Interviewer: The target is an MI domain-containing protein from Pleistophoridae: MESAKEKLSFAFDNSQLIKIIKTFTDEEDVQELGNSIVSKIMDGNEVECVQNYLFEKLGELDIEVEYEDCSSLVSIMKEIYREDEAGGCVFYESIKSSIRN

The starting minibinder is: RERIVITRENFAILSVLLDRAQRIARSPANLRRAARELEAAGYDTEAGHARVGAEFLEEHPGIRPGELSPEQRAMAREMIGKLIEVAVERAAQ

Predicted structure:
């Protein structure tokens, strides 16, 4: 069974936004950012706090994105975590099944 | 240093092109076709990466992306990124 950390890392790494970003920037920088986002969500930070951090950090890497796309990604990850805390996995499994290879 | 801008408009286009390029990268025949296209556009390094990838996949049927070395992933990334750039440039004609 996947841990909360593994579920969140999977959702970040396989989001379409992050897949595009990883094609055009250093994979290591994006991986480090992903680890930070996962930690902040697991620490109980609010969606707005985490999405602002994501937006700012991407800007530091010279990556300009729509603020709403950061919000959408963080909201999805936050919902996965809320579900995991409640002992469920239905939302996560639907996200996982929607991801293409 | 090059700035990456992902807008609401180009996100959909980049998503489609990335998905297409990743499918190409899983097919030796399509990788060789992509190598010819990259060569014609002047991108010999990335064409070489595509040809190496085609040979590797033929030698290792069933290999998964997670089983590639960091070097192989970097080569694939560079080739995929260039395919997307070429496709974007052609669409702008």
């Amino acid at each position: 069974m996947e841990s909360a950390k593994e579920k969140l890392s999977f959702a970040f790494d396989n989001s379409q936004l992050i897949k595009i970003i990883k094609t055009f920037t250093d994979e290591e920088d994006v991986q480090e950012l992903g680890n930070s986002i996962v930690s902040k969500i697991m620490d109980g930070n609010e969606v707005e706090c985490v999405q602002n951090y994501l937006f700012e950090k991407l800007g530091e890497l010279d990556i300009e994105v729509e603020y709403e796309d950061c919000s959408s990604l963080v909201s999805i990850m936050k919902e996965i975590y809320r579900e995991d805390e409640a002992g469920g996995c239905v939302f996560y499994e639907s996200i996982k099944s929607s991801i293409r290879n | 240093r090059e700035r990456i801008v992902i807008t609401r408009e180009n996100f959909a286009i980049l998503s489609v092109l990335l998905d297409r390029a990743q499918r190409i990268a899983r097919s030796p025949a399509n990788l060789r076709r992509a190598a010819r296209e990259l060569e014609a556009a002047g991108y010999d390094t990335e064409a070489g990466h595509a040809r190496v990838g085609a040979e590797f996949l033929e030698e290792h049927p069933g290999i998964r992306p997670g089983e590639l070395s960091p070097e192989q992933r970097a080569m694939a990334r560079e080739m995929i990124g260039k395919l997307i750039e070429v496709a974007v440039e052609r669409a702008a004609q």

How does it sit?

Designer: Its first strand pairs with the backbone of target Asp62 and Glu64. Side chains from that strand and two helices cover a hydrophobic patch around target Leu17, Ile20, Ile21 and Phe24, with salt bridges nearby. All structures and binding effects here are computed and would need confirming by experiment.

Interviewer: That design is our first reference. Isoleucine 6 to asparagine with phenylalanine 11 to histidine: keep, cut, or indifferent?

Designer: Both original residues touch target Leu17 and Ile20, and Ile6 also reaches target Ile21 and Val65. Cut; predicted binding worsens greatly. No reliable placement emerges, probably because polar groups suit this patch poorly, though the edits' effects can't be separated.

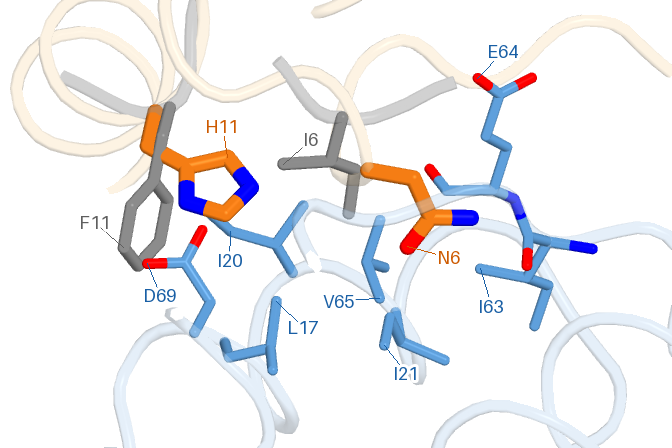
Isoleucine 6 to asparagine and phenylalanine 11 to histidine, overlaid on the reference pose near target Leu17 and Ile20, with old side chains gray, new ones orange and target residues blue. Each close-up shows one of several predicted models, with close polar atoms joined by dashes; a bond that most other predictions lack is treated as absent in the text.

Interviewer: Estimate whether leucine 14 to tyrosine improves, impairs, or maintains binding.

Designer: Leu14, in the first helix, rests against target Ile20. The edit likely impairs binding. Tyrosine also reaches target Phe24, but the binder's strand loses contacts with target Leu17 and Ile63, suggesting the larger ring displaces it.

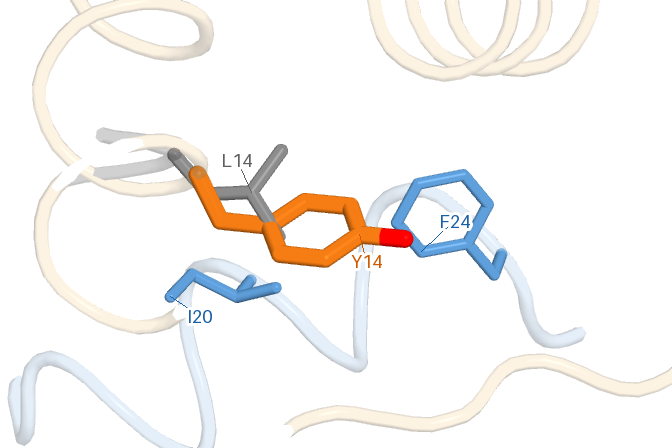
Leucine 14 to tyrosine, beside target Ile20 and Phe24.

Interviewer: Should I worry about isoleucine 4 to lysine with arginine 77 to lysine?

Designer: Ile4, on the strand, touches target Phe24 and Ile63; Arg77, in the fourth helix, meets target Thr23 and Thr25. Yes, binding is predicted to worsen sharply. Lys77 keeps those partners, but Lys4 loses target Ile63, and binder Arg73 loses its salt bridge to target Glu27. Charge in a hydrophobic site is one plausible cause.

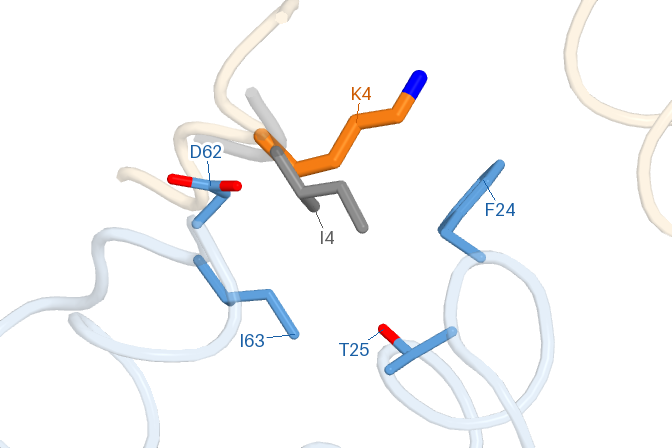
Isoleucine 4 to lysine, beside target Phe24 and Ile63.

Interviewer: Does isoleucine 4 to phenylalanine, at that same site, improve recognition of the target?

Designer: No; predicted recognition is about the same. The ring keeps target Phe24 and trades target Ile63 for Ile20, apparently an even exchange.

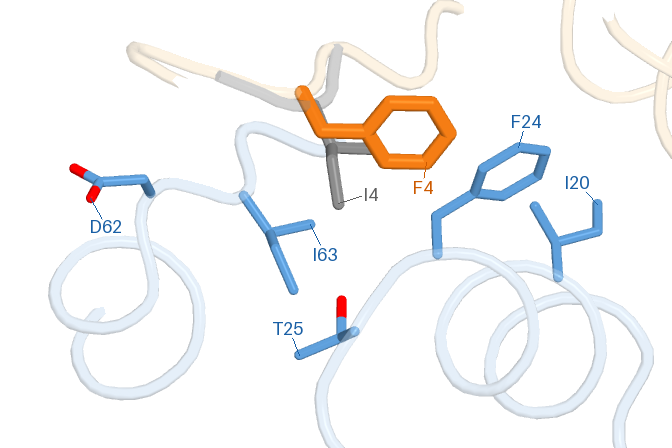
Isoleucine 4 to phenylalanine, among target Ile20, Phe24 and Ile63.

Interviewer: Give me a call on glutamate 2 to tyrosine with isoleucine 4 to glutamine.

Designer: Glu2, in a loop, only grazes target Asp62, while Ile4 has those hydrophobic partners. Cut; computed binding is far worse, with no dependable pose. I suspect the polar glutamine, but this round doesn't isolate it.

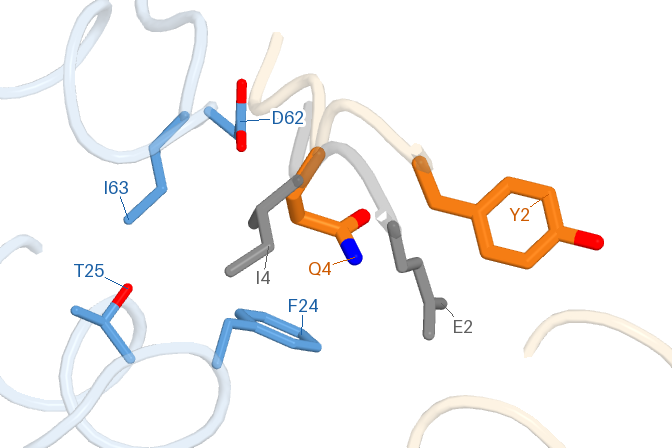
Glutamate 2 to tyrosine and isoleucine 4 to glutamine, near target Phe24, Asp62 and Ile63.

Interviewer: What's your estimate for glutamate 2 to asparagine alone?

Designer: With only that brush against target Asp62 at stake, it likely maintains binding. Asparagine makes no lasting contact, so the position seems to contribute little.

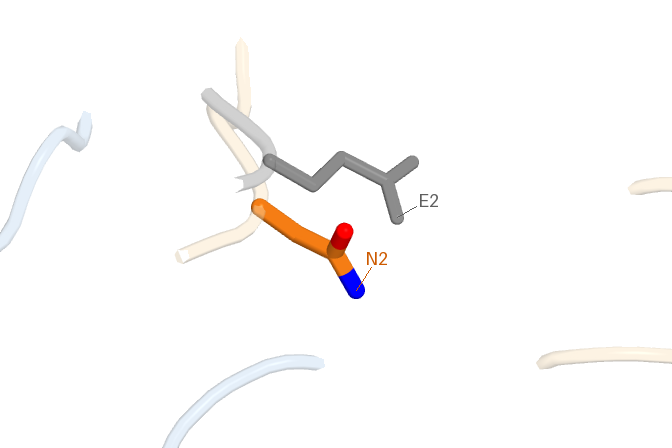
Glutamate 2 to asparagine, with no target residue close enough to draw.

Interviewer: Might isoleucine 4 to glutamate, beside target Phe24 and Ile63, hurt binding?

Designer: Yes, a large loss is predicted, and the pose becomes uncertain. Burying a carboxylate is probably costly, especially near the target's acidic Asp62 and Glu64.

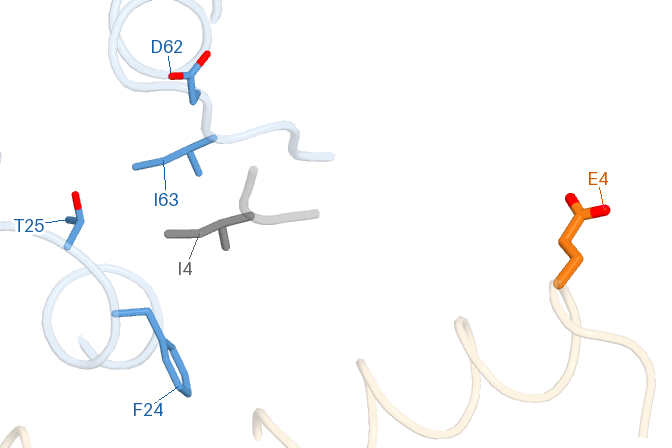
Isoleucine 4 to glutamate, overlaid on the reference pose near target Phe24, Asp62 and Ile63.

Interviewer: Does isoleucine 6 to arginine improve recognition?

Designer: Ile6 nestles among target Leu17, Ile20, Ile21 and Val65. No, modelled recognition is much worse, with no convincing placement. That hydrophobic cluster probably can't accommodate a long, charged side chain.

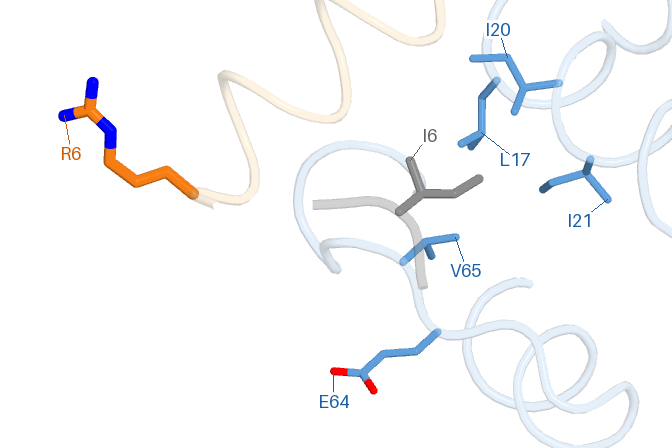
Isoleucine 6 to arginine, overlaid on the reference pose among target Leu17, Ile20, Ile21 and Val65.

Interviewer: Arginine 8 to proline with leucine 18 to phenylalanine: keep, cut, or indifferent?

Designer: In the first helix, Arg8 forms a salt bridge with target Glu68, and Leu18 touches target Lys19 and Ile20. Cut; predicted binding falls steeply, leaving the pose unresolved. Proline removes the charge and the ring may crowd the target, so either could be responsible.

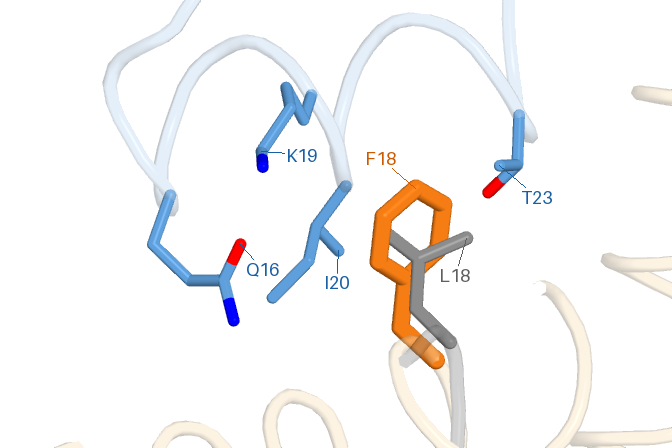
Leucine 18 to phenylalanine, near target Lys19, Ile20 and Thr23.

Interviewer: Estimate the effect of leucine 14 to valine with arginine 77 to isoleucine.

Designer: Leu14 touches target Ile20, and Arg77 hydrogen-bonds to the backbone of target Thr25. The pair likely impairs binding severely, and no trustworthy pose results. Isoleucine's side chain can't make that bond, and both replacements branch near the backbone, which may strain their helices.

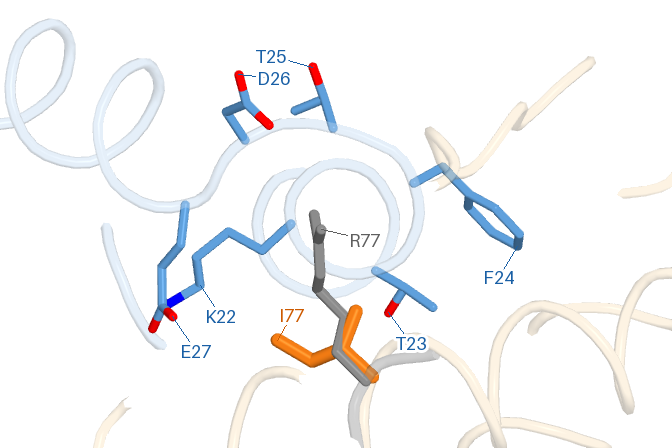
Arginine 77 to isoleucine, overlaid on the reference pose near target Thr23 and Thr25.

Interviewer: Should arginine 1 to lysine worry me?

Designer: Arg1, in the opening loop, just skims target Asp62. No, the prediction leaves binding about level. Lysine finds no stable partner, but there seems little to lose.

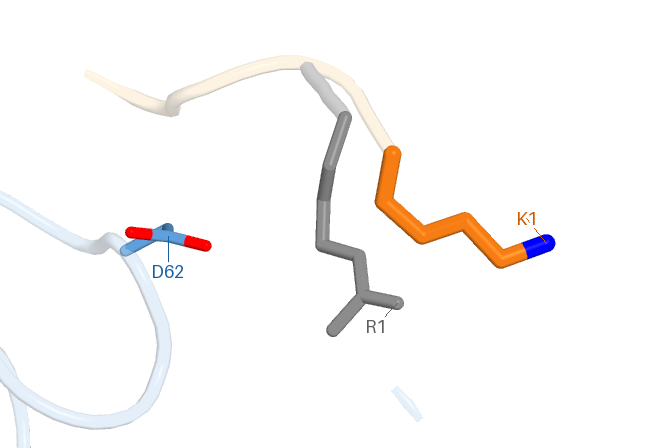
Arginine 1 to lysine, near target Asp62.

Interviewer: Does arginine 26 to tryptophan with arginine 77 to lysine improve recognition?

Designer: Arg26, in the first helix, hardly reaches target Asn101; Arg77 meets target Thr23 and Thr25. No, predicted recognition worsens greatly. Without a settled pose, contacts can't explain why.

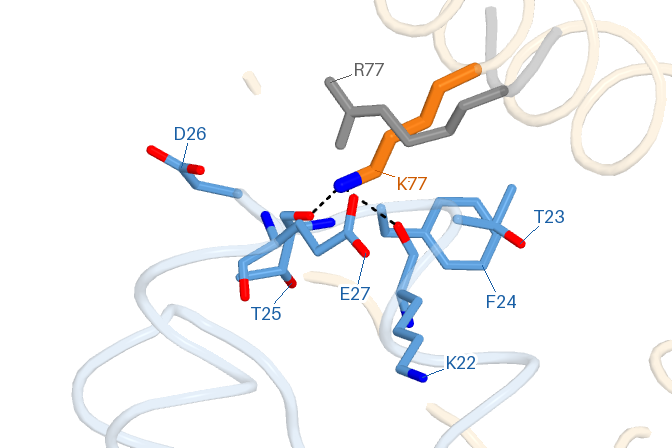
Arginine 77 to lysine, near target Lys22, Thr23 and Thr25.

Interviewer: Your call on valine 5 to lysine?

Designer: Val5, on the strand, lies against target Glu64. Cut; computed binding worsens. Lysine still touches that glutamate, but binder Arg3 loses its salt bridge to it, so the positive charges may compete.

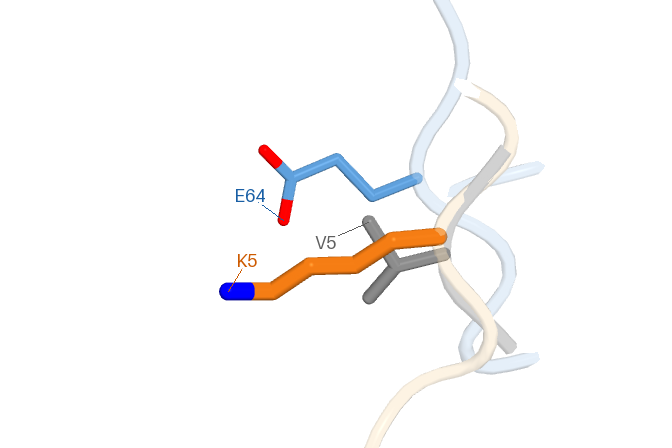
Valine 5 to lysine, beside target Glu64.

Interviewer: Would isoleucine 4 to valine, against target Phe24 and Ile63, improve, impair, or maintain binding?

Designer: It likely impairs it, by a lot. Valine keeps both partners and the backbone pairing, yet contacts elsewhere with target Leu17, Glu27 and Asp69 disappear. Perhaps the smaller side chain underfills the site and shifts the binder.

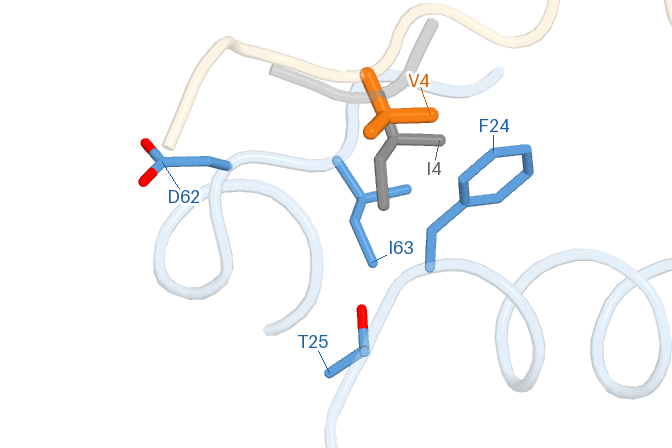
Isoleucine 4 to valine, beside target Phe24 and Ile63.

Interviewer: Is phenylalanine 11 to valine cause for concern?

Designer: Phe11, in the first helix, spans target Gln16, Leu17, Ile20 and Asp69. Yes, binding is predicted to worsen. Valine reaches only target Gln16, and is presumably too short to cover the patch.

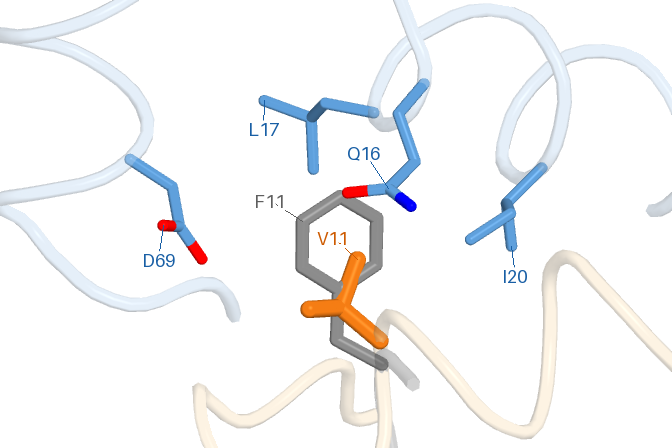
Phenylalanine 11 to valine, near target Gln16, Leu17, Ile20 and Asp69.

Interviewer: Does isoleucine 4 to leucine, again against target Phe24 and Ile63, improve recognition?

Designer: Yes, predicted recognition improves, and this becomes the reference. Leucine keeps those partners and the backbone pairing while adding target Ile21. Binder Arg1 and Glu85 also gain contacts with target Phe24. Branching farther from the backbone probably fits this site better.

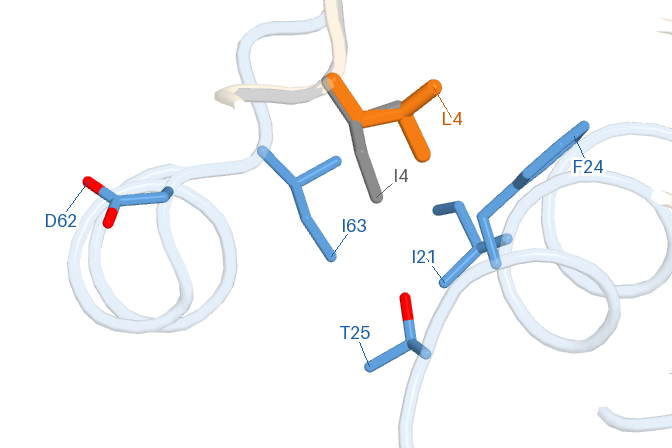
Isoleucine 4 to leucine, among target Ile21, Phe24 and Ile63.

Interviewer: On that reference, isoleucine 80 to lysine with glycine 81 to alanine: keep, cut, or indifferent?

Designer: Both original residues, in the fourth helix, graze target Thr23, and Gly81 also brushes target Phe24. Keep; modelled binding improves, so both edits join the reference. Ala81 now rests against target Phe24, while Lys80 stays peripheral. The added methyl may fill a gap and steady the helix, but neither edit is tested alone.

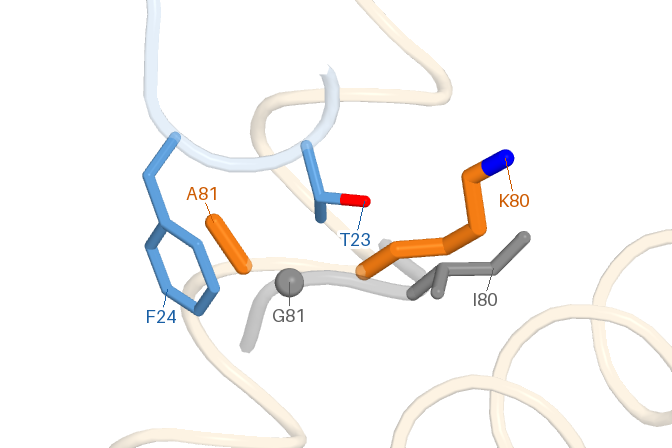
Isoleucine 80 to lysine and glycine 81 to alanine, near target Thr23 and Phe24.

Interviewer: What's your estimate for the binder's leucine 17 to glycine?

Designer: That first-helix leucine has no persistent target contact. The edit likely maintains binding, and the reference stands. Glycine makes no steady contact either, and shifts elsewhere appear to balance out.

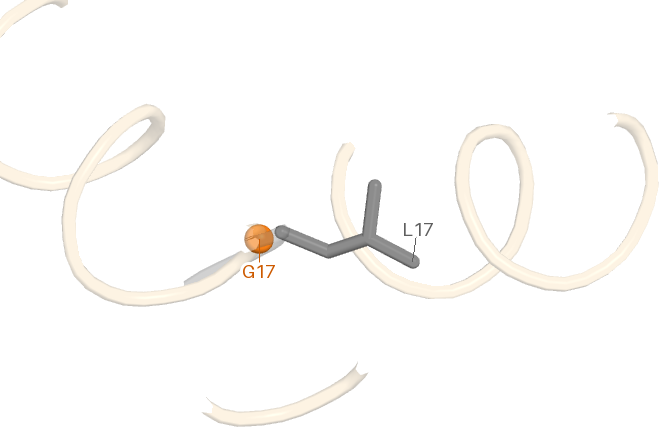
Leucine 17 to glycine, with no target residue close enough to draw.

Interviewer: Which design comes out best?

Designer: The one carrying Leu4, Lys80 and Ala81, which has a confident modelled interface and is predicted to bind far better than the start: RERLVITRENFAILSVLLDRAQRIARSPANLRRAARELEAAGYDTEAGHARVGAEFLEEHPGIRPGELSPEQRAMAREMKAKLIEVAVERAAQ

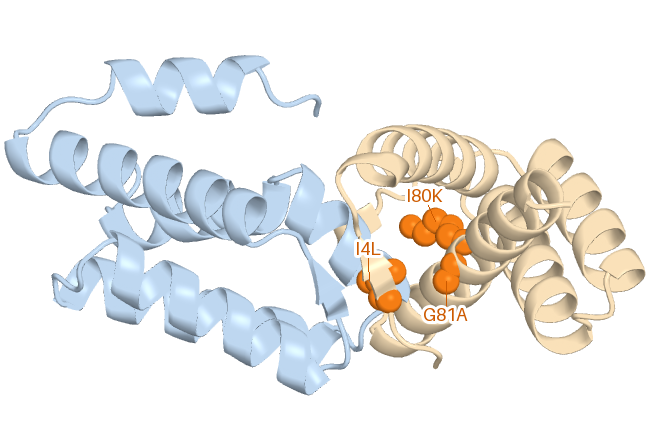
The final complex, with the target pale blue, the binder pale orange and side chains that differ from the start as orange spheres.

Interviewer: So what does this target want from a binder?

Designer: The predictions favor a strand paired with target Asp62 and Glu64, with hydrophobic side chains at binder positions 4 and 6. At 4, leucine does best, isoleucine and phenylalanine come next, and valine seems too small. At 6, they favor keeping isoleucine. Around the strand, they prefer valine to lysine at 5, phenylalanine to valine at 11, and leucine to tyrosine at 14.

They also favor binder Ala81 against target Phe24, together with Lys80. The best design retains Arg8 and Arg73, bridging to target Glu68 and Glu27, and Arg77 beside target Thr23, though no round isolates their value. Binder positions 1, 2 and 17 tolerate the single edits tried. Above all, the predictions argue against putting charged or polar groups into the hydrophobic patch, or shrinking the side chains that cover it.